# Mutating a nanobody against a deazaflavin-dependent oxidoreductase

The target is a nitroreductase-family, deazaflavin-dependent oxidoreductase from Actinomycetes, possibly a single domain of it: MRWFLSTPRRAQRVGRHLLLLHVVGRRSGRELVFPVAYRDGGDGRLLVLTNSPWRVNLRDRPDIAVTLLGRRLAARAQLVEDPDLVAQVYHSLIEQAGYQRAGRRMGIKINVPRTPTHDELTEAARRDGLALVYLDVESGT

The starting binder is a 113-residue nanobody (VHH): DVQLVESGGGLVQPGGSLRLSCAASESLDSWPFSAWYRQGPGEQRELVAVIFGRVGHVYADSVKGRFTISRDNAKNMVYLLMSNLRPEDTAVYYCNRLGGSPWGQGTQVTVSS

In silico complex, binder last:
């Protein structure tokens, strides 16, 4: 079973829940700016699902910025790479959307006619480098 | 599941004003980001305004200066004050928390002469 999580491509336009993520490259020191899809992450945070290489720039580097509707806002990122924790969140999201619709909503391919088990999702997370990025966007409070 | 009830839409002439209201079935204290979206005919739902924190808000370029998002946590209500309305503002308007689901029925706003 293969799971693909892609960064947002313009052709997919998943409800226009996009923001620009601003991260500093850990070796270059240069700012990287790119769009990501987000969802409600609970506890006042936004959630980004990713397996893209840029995620490594968040390891121990939580201070970032986002641009939402053209406004740059400070944010703190929490990168979660533990396959078990990632699988728990993926399982919950797939259950919420239903396995038949979850693929398009999450940018993954589900090739079984059911919600994948926790163990299947853990192996996919480990194999494909699935990660969670929680964004705590500063509100000026 | 949260239940969302949008109201206050209607038919208005260009240049007119409307105030949309959104009642949520859960406390807005748990919503750090409250948002209004709209969906025009044949279009995908798009984000138009977000209110967050105590003073933070952002707007889509197409509505800046004409729309004002606000919320009243004591009444558990989110509002969108729309002024100087244009035909291109015609849409079904929805509220939610930023990135949230499910959706309410929405409220129709129609701007025509």
């Amino acid at each position: 079973m293969r799971w693909f999580l892609s960064t947002p491509r313009r052709a997919q336009r998943v409800g226009r829940h996009l923001l620009l993520l601003h991260v500093v490259g850990r070796r270059s020191g240069r700012e990287l700016v790119f769009p990501v899809a987000y969802r409600d992450g609970g506890d006042g945070r936004l959630l980004v699902l990713t397996n893209s290489p840029w995620r490594v720039n968040l390891r121990d580097r939580p201070d970032i910025a986002v641009t939402l509707l053209g406004r740059r806002l400070a944010a703190r990122a929490q990168l979660v790479e533990d396959p078990d924790l990632v699988a728990q969140v993926y399982h919950s999201l797939i259950e919420q959307a239903g396995y038949q619709r979850a693929g398009r909503r999450m940018g993954i391919k589900i090739n079984v006619p059911r919600t994948p088990t926790h163990d299947e999702l853990t192996e996919a997370a480990r194999r494909d480098g699935l990660a969670l990025v929680y964004l705590d966007v500063e509100s000026g409070t | 599941d949260v239940q969302l009830v949008e109201s206050g839409g209607g038919l208005v002439q260009p240049g007119g004003s409307l105030r949309l209201s959104c009642a949520a079935s859960e406390s807005l204290d748990s919503w750090p980001f409250s948002a209004w979206y709209r969906q025009g005919p044949g279009e995908q739902r798009e984000l138009v305004a977000v209110i967050f924190g105590r003073v933070g808000h952002v707007y889509a370029d197409s509505v800046k200066g004409r729309f004002t998002i606000s919320r009243d946590n004591a009444k558990n209500m989110v509002y969108l004050l729309m002024s100087n309305l244009r035909p291109e503002d015609t849409a079904v308007y929805y509220c939610n928390r930023l990135g949230g689901s499910p959706w309410g029925q929405g409220t129709q706003v129609t701007v025509s002469s």

The target site combines strand residues, including L46, L68, R71, L73, D136 and V137, with loop residues such as H17, Y38, D40, G44 and L69. At the start, the binder's CDR1 lies against target G44 and V137, its CDR2 against the leucines around R71, and its CDR3 against Y38, D40 and L46. Binder framework residues Y37 and L47 meet target H17 and L69.

Numbering runs sequentially along each chain, not by an antibody scheme, and all mutations are in the binder. Every structure and binding outcome here is computed rather than measured.

## Step 1: F33Y

F33, in CDR1, rests against target V137. The F33Y variant is predicted to be a far better binder than the starting design, and is carried forward.

Y33 keeps V137, reaches target L46, and hydrogen bonds to D136 and the V137 backbone. Binder V58 also trades target L68 for L73. Tyrosine probably suits this spot because its ring covers nonpolar side chains while its hydroxyl finds polar partners along the strand.

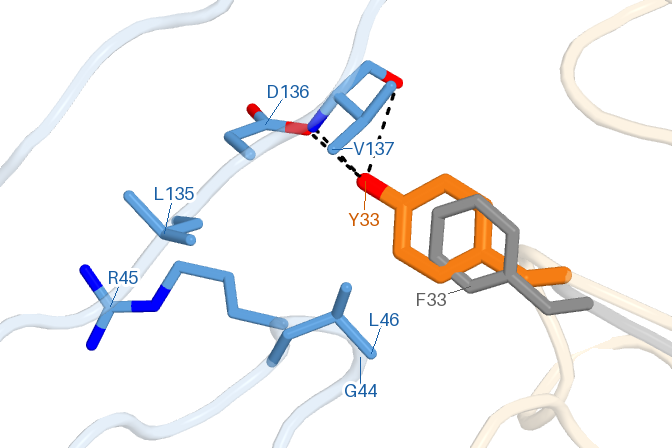
F33Y near target L46, D136 and V137, with the old side chain in gray, the new one in orange and target residues in blue. In every panel, a dashed line is a polar contact in that particular model; only those that persist from model to model count as bonds in the text.

## Step 2: Y33H/G100V

Y33 holds target L46, D136 and V137, while G100, in CDR3, only grazes target D40. The predicted consequence of Y33H/G100V is greatly weakened binding, and the pair is dropped.

The variant has no reliable pose. Histidine may be too short to replace tyrosine, or valine may restrict the loop; their effects cannot be separated.

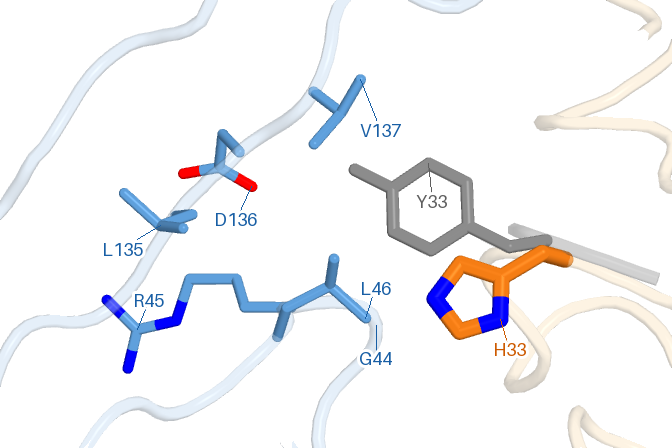
Y33H near target L46, D136 and V137.

## Step 3: V58T

V58, in CDR2, sits against target L69, R71 and L73. V58T likely disfavors complex formation and is not kept.

T58 retains L69 and R71 but loses L73. Threonine is shaped much like valine, with a hydroxyl replacing a methyl, so the cost plausibly comes from bringing a polar group among leucines.

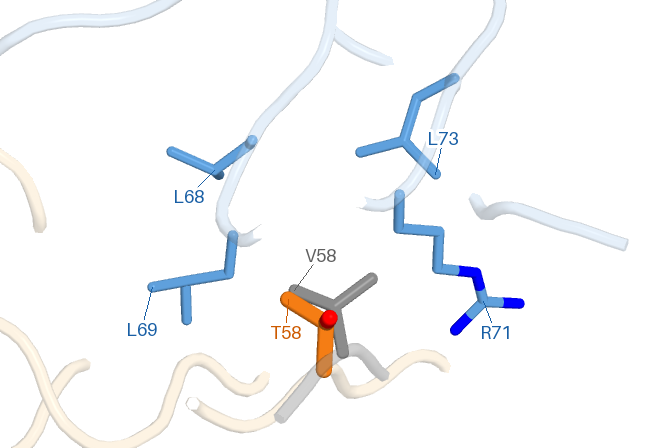
V58T near target L68, L69, R71 and L73.

## Step 4: G99E/G100A

In CDR3, the G99 backbone hydrogen bonds to the backbone of target D40, which G100 brushes. With G99E/G100A present, the binder's hold on the target is expected to loosen greatly, so both glycines stay for now.

No dependable pose emerges. Glutamate could be repelled by D40, and the loop could miss the flexibility of glycine, but neither mutation is tested alone.

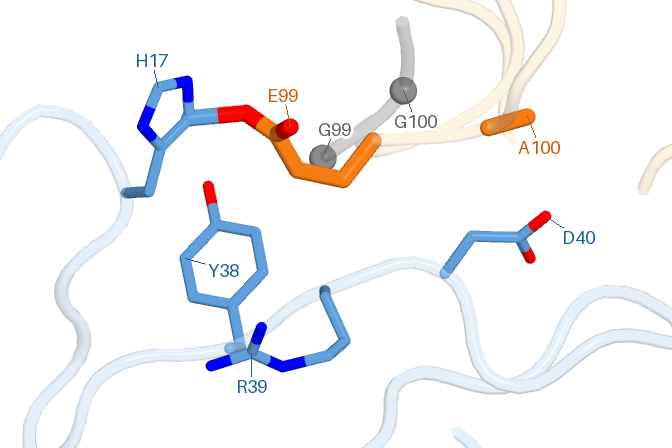
G99E/G100A near target H17, Y38, R39 and D40.

## Step 5: Y59N

Y59, in CDR2, makes only marginal contact with target L69. The Y59N variant's engagement with the target likely fades sharply, and the mutation is discarded.

The variant cannot be placed with confidence. So small a contact does not explain the loss; the ring may instead support the nanobody's own structure.

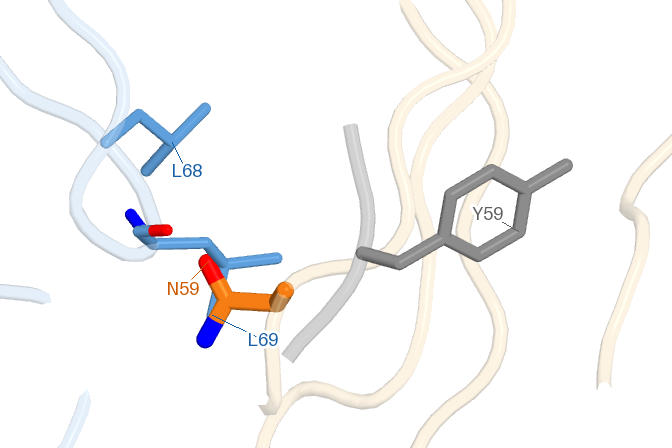
Y59N near target L68 and L69, with the variant laid onto the earlier design's pose.

## Step 6: Y33D

Y33 lies on target L46 and V137 and hydrogen bonds to D136 and the V137 backbone. The Y33D variant is predicted to be a far worse binder than the best design so far, so tyrosine stays.

Its pose is uncertain. Aspartate removes the ring and brings negative charge toward D136, either of which could account for the decline.

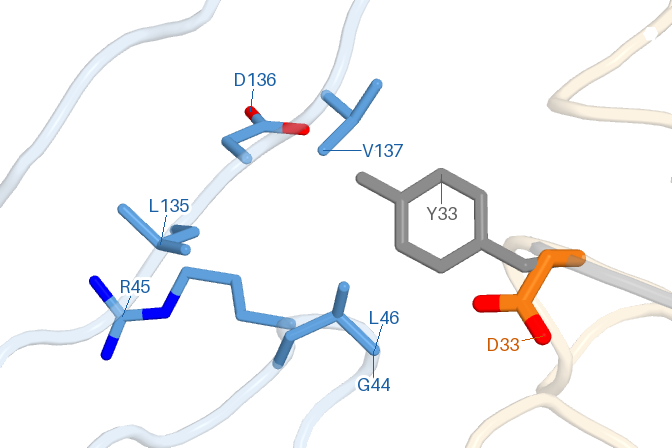
Y33D near target L46, D136 and V137, with the variant laid onto the earlier design's pose.

## Step 7: R97Q

R97, in CDR3, leans on target D40 and forms a salt bridge with it. The computed consequence of R97Q is much weaker binding, and arginine is retained.

No trustworthy pose results. Glutamine can hydrogen bond but is shorter and neutral, which suggests that D40 needs a positive partner with enough reach.

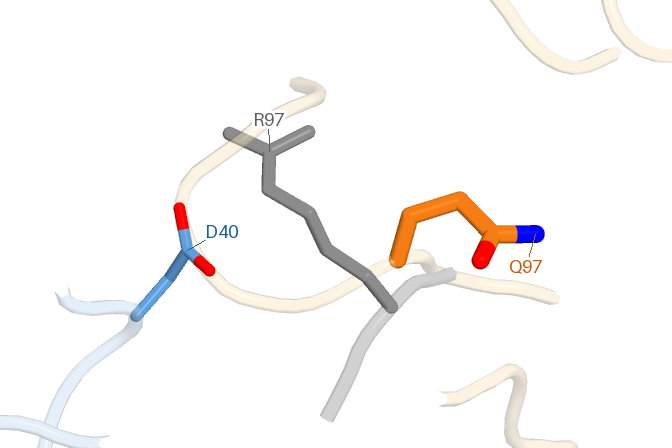
R97Q near target D40, with the variant laid onto the earlier design's pose.

## Step 8: F52Y/Y59G

In CDR2, F52 contacts target L73 and S139, while Y59 skims L69. F52Y/Y59G likely disfavors complex formation strongly and is set aside.

The modelled complex is unreliable. Replacing Y59 alone was costly in step 5, so losing that ring may suffice here, leaving the effect of F52Y unknown.

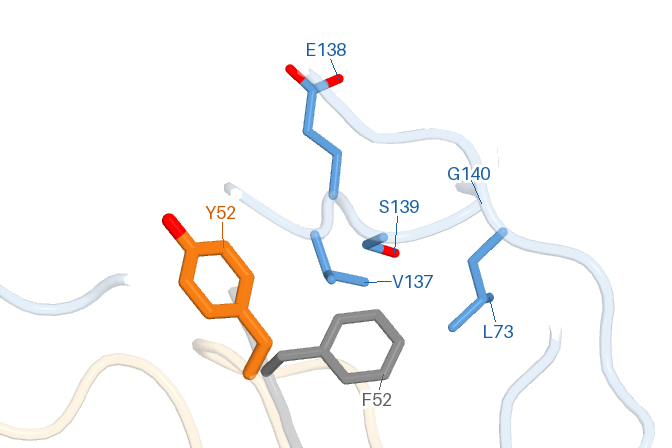
F52Y near target L73, V137 and S139, with the variant laid onto the earlier design's pose.

## Step 9: Y33S/R97A

Y33 meets target L46, D136 and V137, and R97 pairs with target D40. Provided Y33S/R97A is present, the binder's hold is predicted to loosen greatly. Neither mutation is kept.

The pose shifts: S33 makes a backbone hydrogen bond to D40, which A97 scarcely reaches. Binder F52 leaves target L73 and S139, and binder V58 leaves R71. Removing both the ring and the charge probably frees the nanobody to slide, consistent with steps 6 and 7.

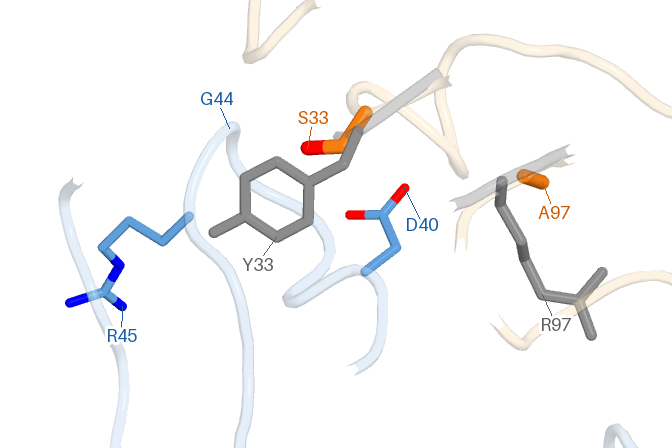
Y33S/R97A near target D40, G44 and R45, with the old binder laid onto the new pose.

## Step 10: H57T/G99A

H57, in CDR2, has no persistent target contact at this stage, while G99 shares a backbone hydrogen bond with target D40. The H57T/G99A variant's engagement with the target likely intensifies, and both mutations enter the best design so far.

T57 lightly touches target R71, and A99 exchanges the hydrogen bond for packing against target H17, Y38 and R39. Binder Y33 loses its bond to D136, and R97 its packing against D40, though the salt bridge survives. The alanine methyl may fill a small gap, but the gain cannot be assigned to either mutation alone.

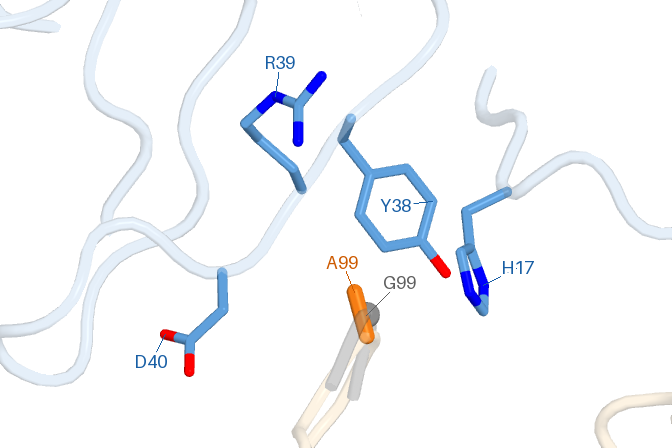
G99A near target H17, Y38, R39 and D40.

## Step 11: F52S

F52 now lies against target L73 and V137. The F52S variant is modelled as a far worse binder than the best design so far and is dropped.

It settles into no clear pose. Small, polar serine presumably leaves uncovered the nonpolar surface that the ring buried.

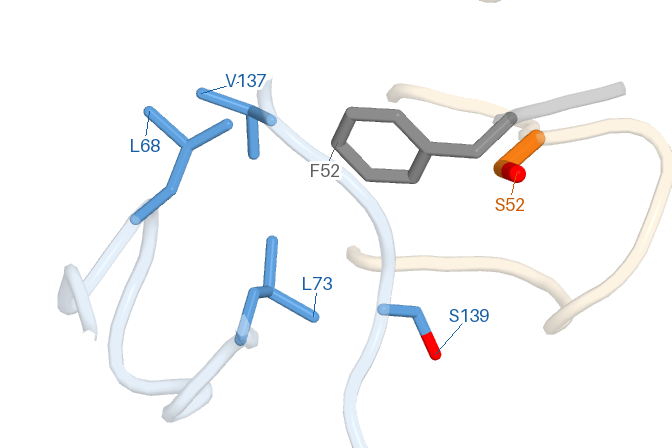
F52S near target L68, L73, V137 and S139.

## Step 12: P32R

P32, in CDR1, rests on target G44. The predicted consequence of P32R is strengthened binding, and it is carried forward.

R32 keeps G44 and adds a salt bridge to target D136. Binder Y33 regains its hydrogen bond to D136, and binder F52 reaches target L68. The long, positive side chain probably helps by pairing with an acid that proline could not engage.

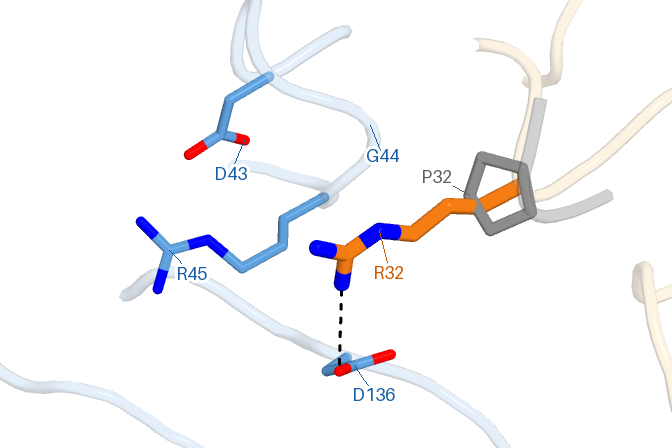
P32R near target D43, G44, R45 and D136.

## Step 13: F52L/L98G

F52 contacts target L68, L73, V137 and E138, while L98, in CDR3, nestles against target Y38 and L46. F52L/L98G likely works strongly against complex formation, and both original residues stay.

No convincing pose is found. Leucine offers less surface than phenylalanine and glycine has no side chain, so lost nonpolar packing is a plausible cause, though each mutation's share is unknown.

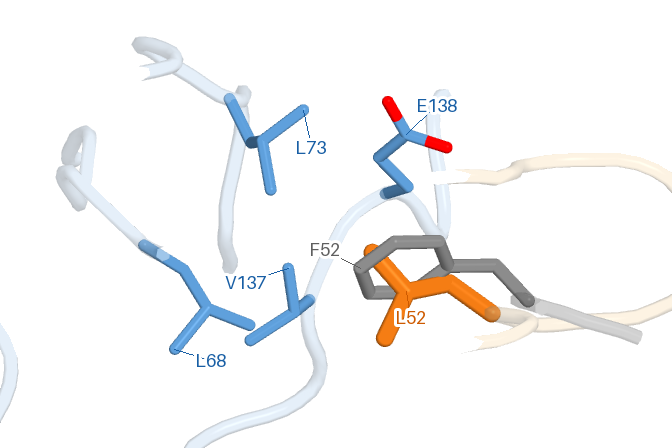
F52L near target L68, L73, V137 and E138, with the variant laid onto the earlier design's pose.

## Step 14: S101V

S101, in CDR3, makes no lasting contact with the target. With S101V present, the binder's hold is expected to loosen greatly, so serine remains.

V101 also stays clear of the target, yet binder Y33 loses its bond to D136 and binder F52 loses L68 and E138. Direct contacts do not explain this; branched valine may reshape CDR3 and alter how the nanobody sits.

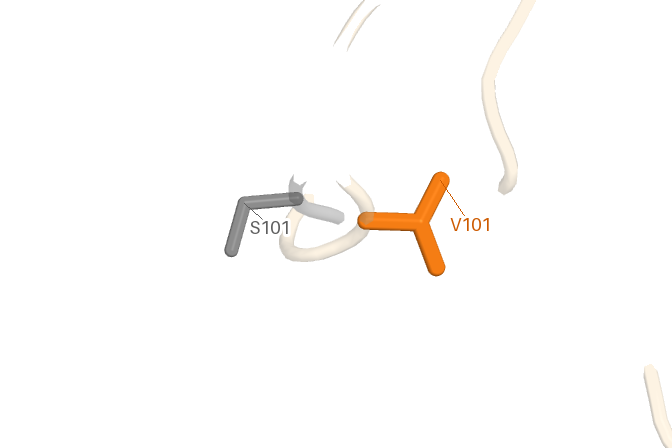
S101V, with no target residue close enough to be drawn.

## Step 15: G56I/G100Y

Neither G56, in CDR2, nor G100, in CDR3, now touches the target consistently. The G56I/G100Y variant's engagement with the target likely fades, and the pair is not kept.

I56 grazes target R71 and L73, Y100 lies against D40, and binder F52 loses E138. The added contacts may not repay the strain of replacing loop glycines, although neither mutation is isolated.

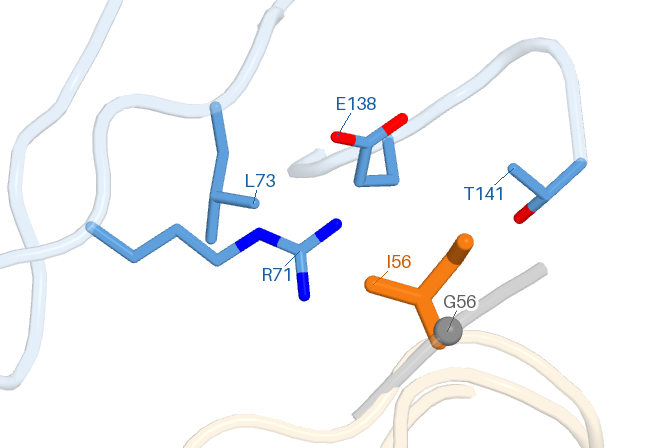
G56I near target R71, L73, E138 and T141.

## The best design

The best design overall comes from step 12, carries P32R/F33Y/H57T/G99A, and is predicted to bind far better than the start: DVQLVESGGGLVQPGGSLRLSCAASESLDSWRYSAWYRQGPGEQRELVAVIFGRVGTVYADSVKGRFTISRDNAKNMVYLLMSNLRPEDTAVYYCNRLAGSPWGQGTQVTVSS

Its interface is modelled with confidence and also includes hydrogen bonds from the binder's T57 backbone to target R71 and from its framework Q44 to target R16.

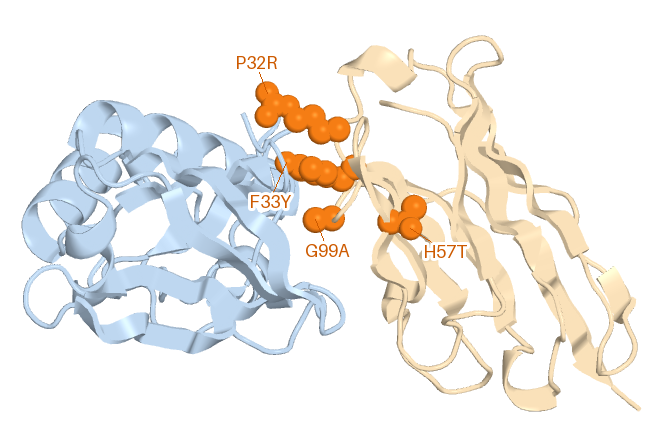
The whole final complex, with the target in pale blue, the binder in pale orange and side chains that differ from the start as orange spheres.

## What this target wants

The predictions favor positive charge opposite the target's aspartates: binder R32 for D136 and R97 for D40. At binder position 33 they favor tyrosine, which covers target L46 and V137 while hydrogen bonding along the strand.

They also favor nonpolar side chains on the target's leucines, with binder F52 against L68 and L73, and V58 against L69 and L73. Binder L98 covers target Y38 and L46, and a small A99 fits beside H17, Y38 and R39. The evidence for L98, A99 and T57 comes only from paired mutations.

The predictions argue against aspartate at binder position 33, a neutral residue at 97, serine at 52 and threonine at 58. They also favor leaving binder Y59 and S101 in place despite their little or no target contact. The same goes, more tentatively, for binder G100, since every variant replacing it is predicted to bind worse, though each carries a second mutation.